# Minibinder designs against ribosome hibernation promoting factor

The target is ribosome hibernation promoting factor from Gammaproteobacteria.

Target sequence: MEFQITGQNIKITEALRHTVEEKCSKFEQYFDHINGIHVILKVQKFNQIAEATAKVNGAELHASAQEDDMYAAIDAMVEKMARQLTKYKEKLKQH

Starting binder sequence: SEEELIRLYERIFRRAFAPVIESYEDRPITDSDFAELHNIANEIAEAIIERFAPDAGEDEKYRLRRRFQRISNRALKRLYLRNVRRQRRRRQ

Modelled complex:
Amino acid sequence: MEFQITGQNIKITEALRHTVEEKCSKFEQYFDHINGIHVILKVQKFNQIAEATAKVNGAELHASAQEDDMYAAIDAMVEKMARQLTKYKEKLKQH
Amino acid sequence: SEEELIRLYERIFRRAFAPVIESYEDRPITDSDFAELHNIANEIAEAIIERFAPDAGEDEKYRLRRRFQRISNRALKRLYLRNVRRQRRRRQ
């Protein structure tokens, strides 16, 4: 699984990197064979925003969240991506 | 204790940001400036954890980082809004 973190307009500290890597490593509990994950962290005015794109065979899945702090934004984004992965997995089983 | 580190962060943050706040009295804070102020606040937070709680568990460090960031984001939001109002008055 390839993994990339981009700070669009903020510096990615080791703490942020570790948090994102640790939480995103759990996506494989929901979906086998994730090819890559790209996370973008950014600040827009007062909002802390975390976005993720997960590349799987046949699709790219996207999740985004904004919160008052970046760690909360990462948590919310991770929860949304887990739901997207679960939903996609269920579609595949219908065939 | 966690509360002692929160109070320490507040003191250091205010001291570090006083000259930064002064530098914006006569000019607008841009979105790029605001993002950089956030970066500086995060560097202060990490320095405090490294100096005063290096052996804290990961759950404790996570809670501290969230509390620190809420403090700095709230303070930076106030600074930004005050600056916007000041710049608007100067145009009138």

All structures and binding outcomes here are computed predictions, not measurements.

## Design 1: R65W + R66E

With R65W + R66E, the binder underperforms the starting design in silico by a wide margin. Originally, binder Arg65 lies against target Ala15 and Tyr71, while Arg66 touches Tyr71 and forms a salt bridge with Asp69. The variant has no reliable predicted placement on the target. A glutamate facing Asp69 could be repelled, and tryptophan may fit poorly, but the two effects cannot be separated.

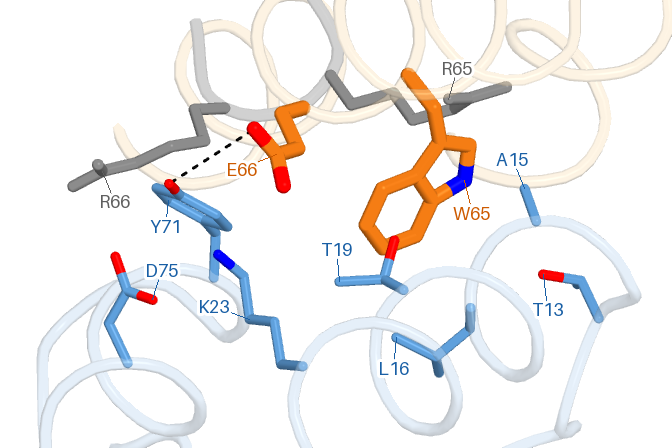
R65W + R66E near target Ala15, Tyr71 and Asp75, with old side chains in gray, new ones in orange and target residues in blue. Throughout, dashed lines are the polar contacts of just the one model drawn; the discussion ignores those that don't recur across predictions.

## Design 2: N39D + V84L

The predicted effect of N39D + V84L is neutral, so the starting design stays. On the binder's second helix, Asp39 does what Asn39 did, resting on target Ile10 and Lys11 and hydrogen bonding to the Lys11 backbone. Their similar size and polarity probably allow this. Binder position 84 makes no lasting contact as valine or leucine, although nearby Leu81 slips off target Phe46.

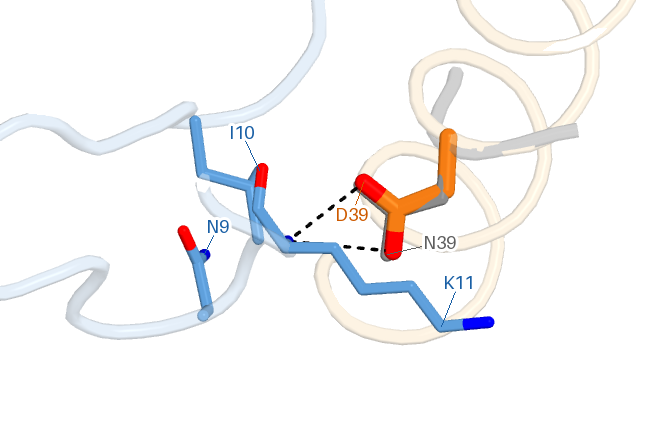
N39D beside target Asn9, Ile10 and Lys11.

## Design 3: R66S

R66S performs on a par with the starting design in silico and is not kept. The binder's third helix gives up Arg66's salt bridge to target Asp69 and its packing on Tyr71. Ser66 hydrogen bonds to Asp69 instead, and binder Arg70 gains a salt bridge with target Asp68. These replacements may offset the loss, and arginine appears dispensable at 66.

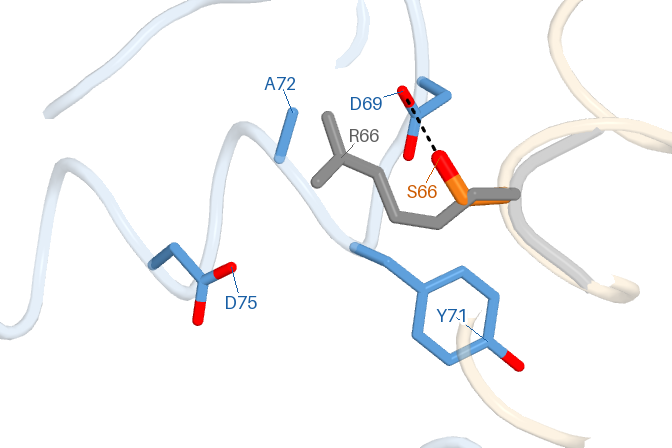
R66S with target Asp69, Tyr71, Ala72 and Asp75.

## Design 4: E46H + E58Q

E46H + E58Q has a strongly negative predicted effect. Binder Glu46 only grazes target Ala15, and Glu58 only grazes target His18, yet the variant cannot be placed with confidence. Such light contacts do not explain the result. Both swaps remove negative charge, which might matter within the arginine-rich binder itself.

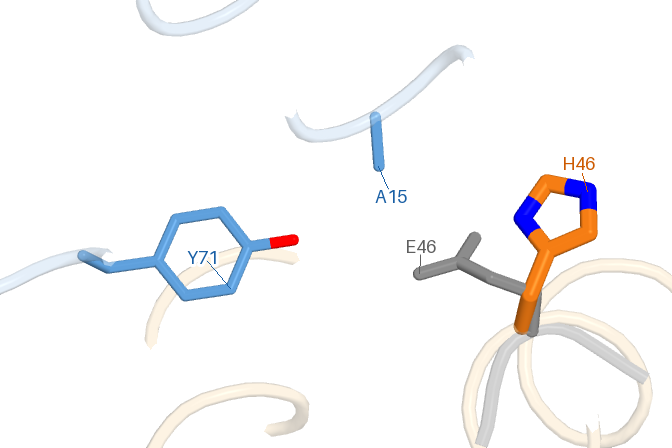
E46H near target Ala15 and Tyr71, with the variant overlaid on the earlier design's pose.

## Design 5: A35K + Y62P + R66Y

The combination A35K + Y62P + R66Y underperforms badly in silico. In the starting design, binder Ala35 touches target Asn9, Tyr62 packs against Lys23 and Tyr71 and hydrogen bonds to Asp75, and Arg66 pairs with Asp69. No dependable complex emerges after the swaps. Proline is a plausible culprit, since it removes the tyrosine side chain and tends to break helices, but the other swaps may contribute.

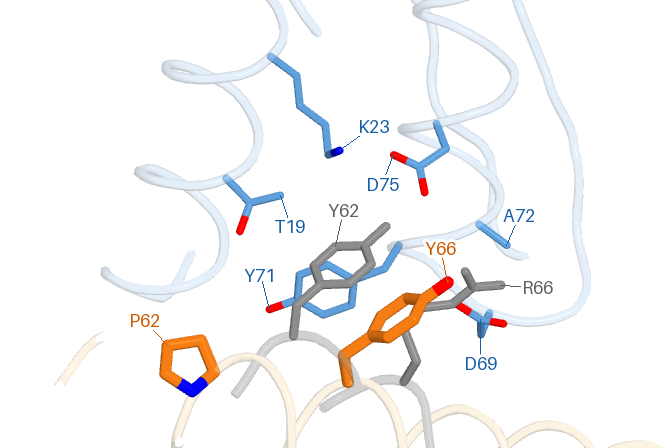
R66Y and Y62P near target Lys23, Asp69, Tyr71 and Asp75.

## Design 6: A35S + H38Y + K77R

A35S + H38Y + K77R outperforms the starting design in silico and becomes the best design so far. Binder His38 touched target Val43 and hydrogen bonded to Gln48. Tyr38 trades that bond for broader packing against Ile10, Val43, Gln48 and Met70. Binder Ser35 and Arg77 keep their predecessors' contacts with target Asn9 and Phe46, respectively, while Leu81 leaves Phe46. The larger ring plausibly suits this mostly nonpolar patch, though its contribution is not isolated.

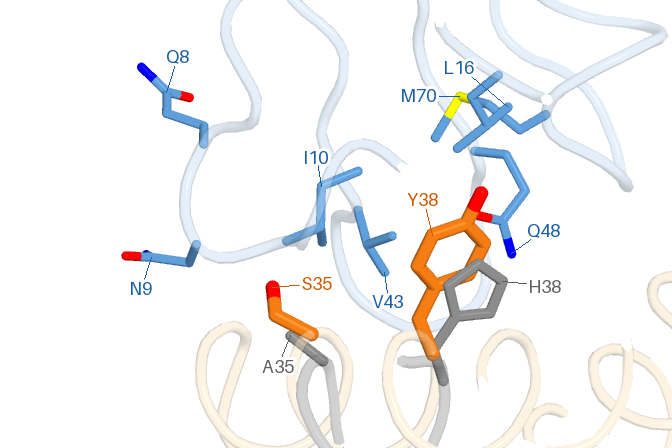
H38Y and A35S among target Asn9, Ile10, Val43, Gln48 and Met70.

## Design 7: Y62F

For Y62F, the predicted effect is sharply negative against the best design so far. Binder Tyr62 packs on target Tyr71 and hydrogen bonds to Asp75. Phe62 retains the Tyr71 contact and adds Thr19 and Lys23, but has no hydroxyl to offer Asp75. Binder Asn39 also loses touch with target Ile10. The hydroxyl seems to be worth more than the added packing.

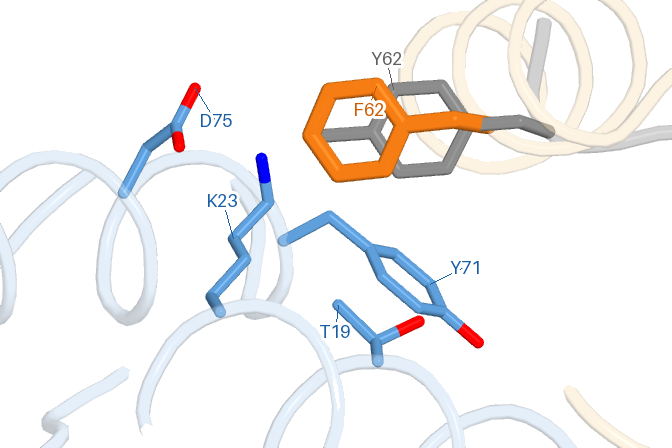
Y62F with target Thr19, Lys23, Tyr71 and Asp75.

## Design 8: F34L

F34L markedly underperforms the best design so far in silico. Binder Phe34 rests on target Lys45, and Leu34 reaches both Lys45 and Phe46, so little looks amiss locally. One helical turn away, however, binder Tyr38 loses target Ile10, Gln48 and Met70, while Tyr62 gains a hydrogen bond to the target's Tyr71 backbone. The phenylalanine ring may help seat the second helix in a way leucine cannot.

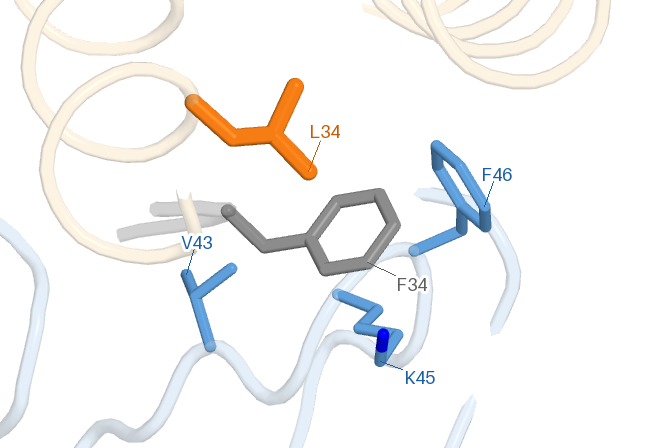
F34L beside target Val43, Lys45 and Phe46.

## Design 9: N39F

A large negative effect is predicted for N39F. Binder Phe39 lies against target Lys11 and Thr13, giving up Asn39's contact with Ile10 and its hydrogen bond to the Lys11 backbone. Other contacts shift: binder Glu36 gains a salt bridge to Lys11, while binder Tyr38 and Arg65 lose target Met70 and Ala15, respectively. Since both asparagine and aspartate make the backbone bond, this loop probably favors a small polar partner.

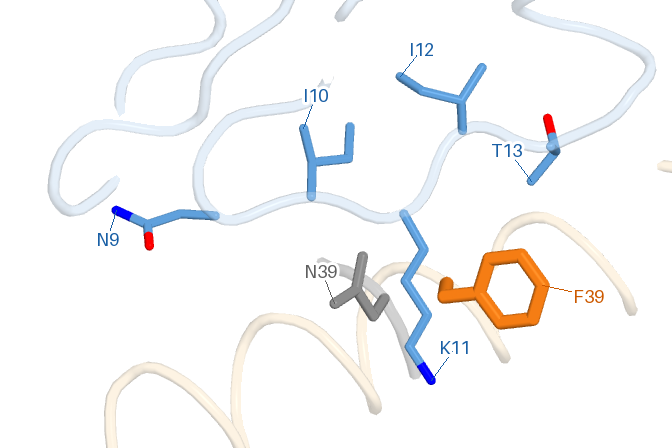
N39F along the target segment from Asn9 to Thr13.

## Design 10: R70H + L76I

In silico, R70H + L76I underperforms the best design so far by a long way. Binder Arg70 and Leu76 only brush target Asp69 and Phe46, respectively, and neither replacement holds a contact. On the second helix, binder Ser35 loses target Asn9, and Tyr38 trades Ile10 and Met70 for a hydrogen bond to the Lys45 backbone. Less positive charge near Asp69, or a beta-branched residue in the helix, could be responsible, but the contacts leave the cause unclear.

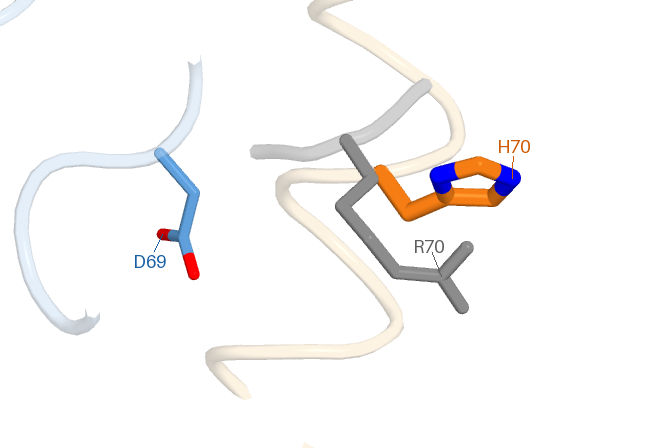
R70H next to target Asp69.

## Design 11: Y38T

The predicted effect of Y38T is negative and large. Where binder Tyr38 spreads across target Ile10, Val43, Gln48 and Met70, Thr38 scarcely reaches Gln48. Binder Tyr80 also loses target Lys45. New packing by binder Phe34 on target Phe46 and by Tyr62 on Lys23 apparently cannot compensate. This single swap suggests that position 38 needs a large ring to reach the target's strands.

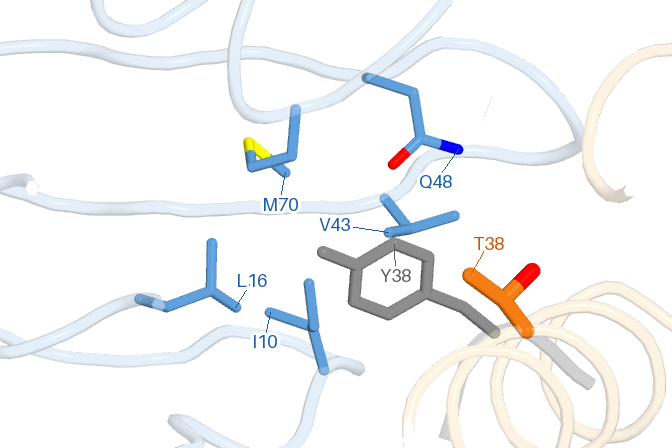
Y38T facing target Ile10, Val43, Gln48 and Met70.

## Design 12: R65K

R65K underperforms heavily in silico. Binder Arg65 packs against target Ala15 and Tyr71, and with lysine there the complex has no trustworthy predicted arrangement. Both residues are positive, so charge alone is not enough. Arginine's reach and flat guanidinium group may suit the Tyr71 ring, which would also fit the result of design 1.

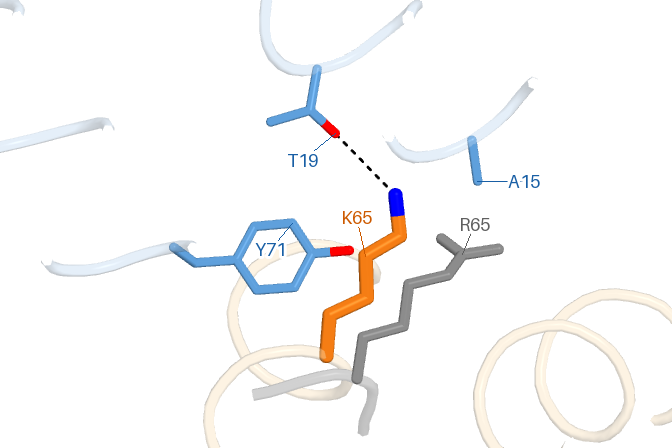
R65K near target Ala15, Thr19 and Tyr71.

## Design 13: F13A

F13A has a positive predicted effect and is carried into the best design so far. Position 13, on the binder's first helix, has no persistent target contact before or after the swap. The interface gains packing between binder Asn42 and target Thr13. Removing the ring may let the binder's helices settle differently, but any such explanation is indirect.

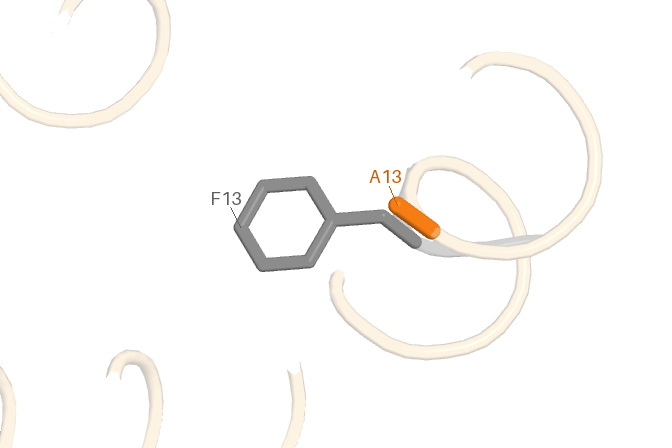
F13A, with no target residue close enough to be drawn.

## Design 14: E46I + R66M + R70Q

Against the best design so far, E46I + R66M + R70Q underperforms severely in silico. Binder Arg66 and Arg70 each form a salt bridge with target Asp69, Arg66 also packs on Tyr71, and Glu46 skims Ala15 and Tyr71. The variant yields no convincing complex. Design 3 tolerates losing Arg66 while Arg70 remains, so removing both charges may be too much. The swap at binder position 46, also altered in design 4, could matter as well.

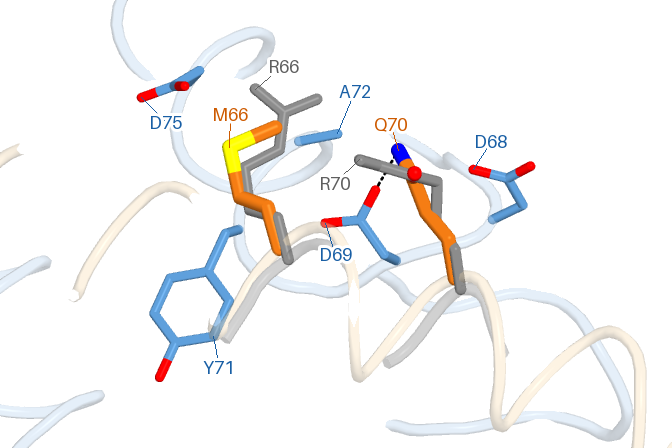
R66M and R70Q near target Asp68, Asp69, Tyr71 and Asp75.

## Design 15: D31Q + Q69G

The pair D31Q + Q69G outperforms the best design so far in silico, and both swaps are kept. Binder Asp31 hardly reached target Lys45, whereas Gln31 packs on Gln44 and hydrogen bonds to the backbone of Val43 and Lys45. Binder Gly69 only skirts target Asp68 and Asp69, giving up Gln69's packing on Asp69 and Tyr71 and its bond to the Met70 backbone.

The neighbors adjust too. Binder Tyr38 exchanges target Ile10 and Met70 for Phe46, Ser35 leaves Asn9, and Tyr62 adds packing on Lys23 and a bond to the Tyr71 backbone. Glutamine's longer reach at 31 may drive the gain, or glycine may make room for a better fit, as neither is tested alone.

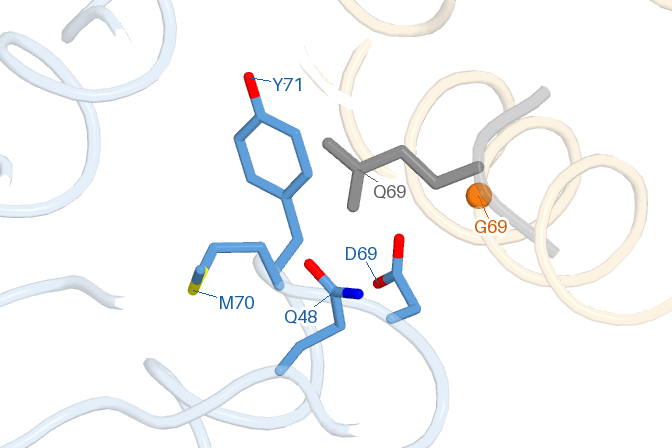
Q69G with target Gln48, Asp69, Met70 and Tyr71.

## Design 16: Y38W + R85E

With Y38W + R85E the predicted effect is positive, making this the best design so far. Binder Trp38 keeps the tyrosine's packing on target Val43, Phe46 and Gln48 and adds a hydrogen bond to the Lys45 backbone, presumably through its indole NH. Binder Tyr80 gains a hydrogen bond to Lys45, while Leu76 loses Phe46. Binder position 85 has no regular target contact in either form. Tryptophan is therefore the likelier source of the gain, although the charge reversal could contribute.

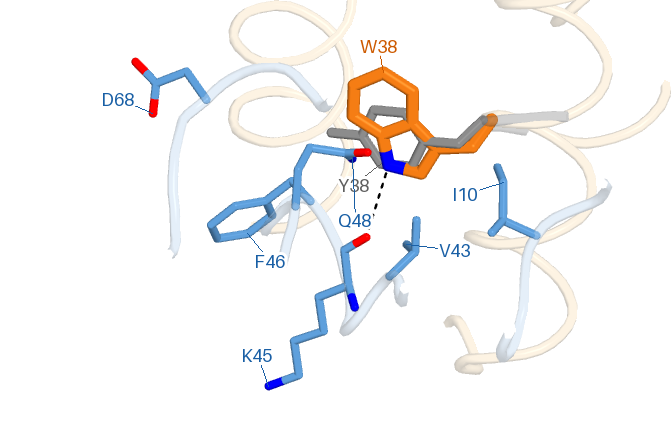
Y38W among target Val43, Lys45, Phe46 and Gln48.

## Design 17: N39V + R77W

N39V + R77W underperforms the best design so far in silico by a large margin. Binder Val39 loses Asn39's hydrogen bond to the target's Lys11 backbone and makes only glancing contact with that residue. Binder Trp77 still packs on target Phe46 but cannot form Arg77's salt bridge with Asp68. Either lost polar interaction could account for the drop, and the first echoes design 9.

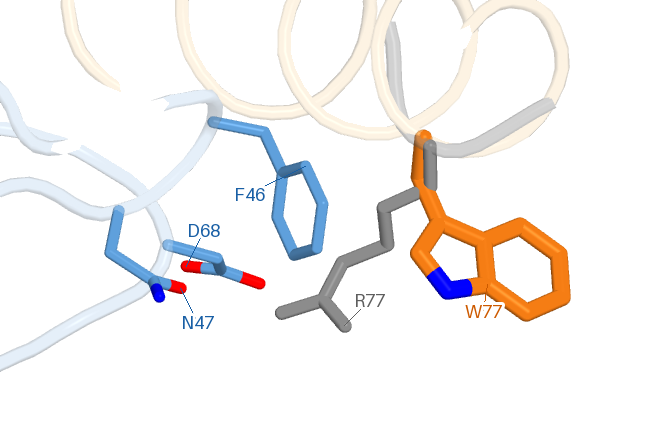
R77W beside target Phe46, Asn47 and Asp68.

## Final design and what the target favors

Design 16 is the best overall. It carries F13A + D31Q + A35S + H38W + Q69G + K77R + R85E, far outperforms the starting design in silico, and has a confidently predicted interface.

Final binder sequence: SEEELIRLYERIARRAFAPVIESYEDRPITQSDFSELWNIANEIAEAIIERFAPDAGEDEKYRLRRRFGRISNRALRRLYLRNVERQRRRRQ

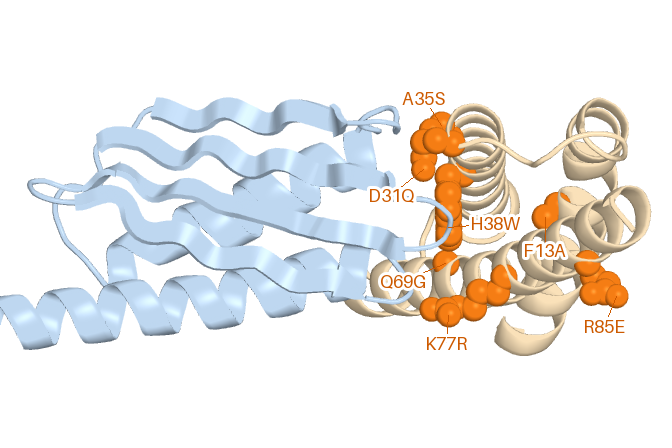
The whole final complex, with the target in pale blue, the binder in pale orange and side chains that differ from the start as orange spheres.

Against the target surface from Val43 to Gln48, the predictions favor a large aromatic at binder position 38, with tryptophan in the best design, and phenylalanine at 34. Binder Gln31 bonds to the backbone there, while Asn73, Arg77 and Tyr80 gather around target Phe46, with Arg77 also pairing with Asp68. Along the target's Asn9 to Lys11 loop, small polar side chains fit: serine at binder position 35 and asparagine or aspartate at 39.

Around target Tyr71, the predictions favor arginine at binder position 65 and tyrosine at 62, whose hydroxyl can reach Asp75. Keeping some positive charge near the target's aspartates also looks useful, although binder position 66 accepts serine.

The predictions argue against shrinking binder position 38, putting leucine at 34 or placing a nonpolar residue at 39. They also disfavor removing both Arg66 and Arg70 or altering Glu46, though that evidence comes only from combined swaps. Even conservative swaps such as Y62F and R65K carry a large predicted cost.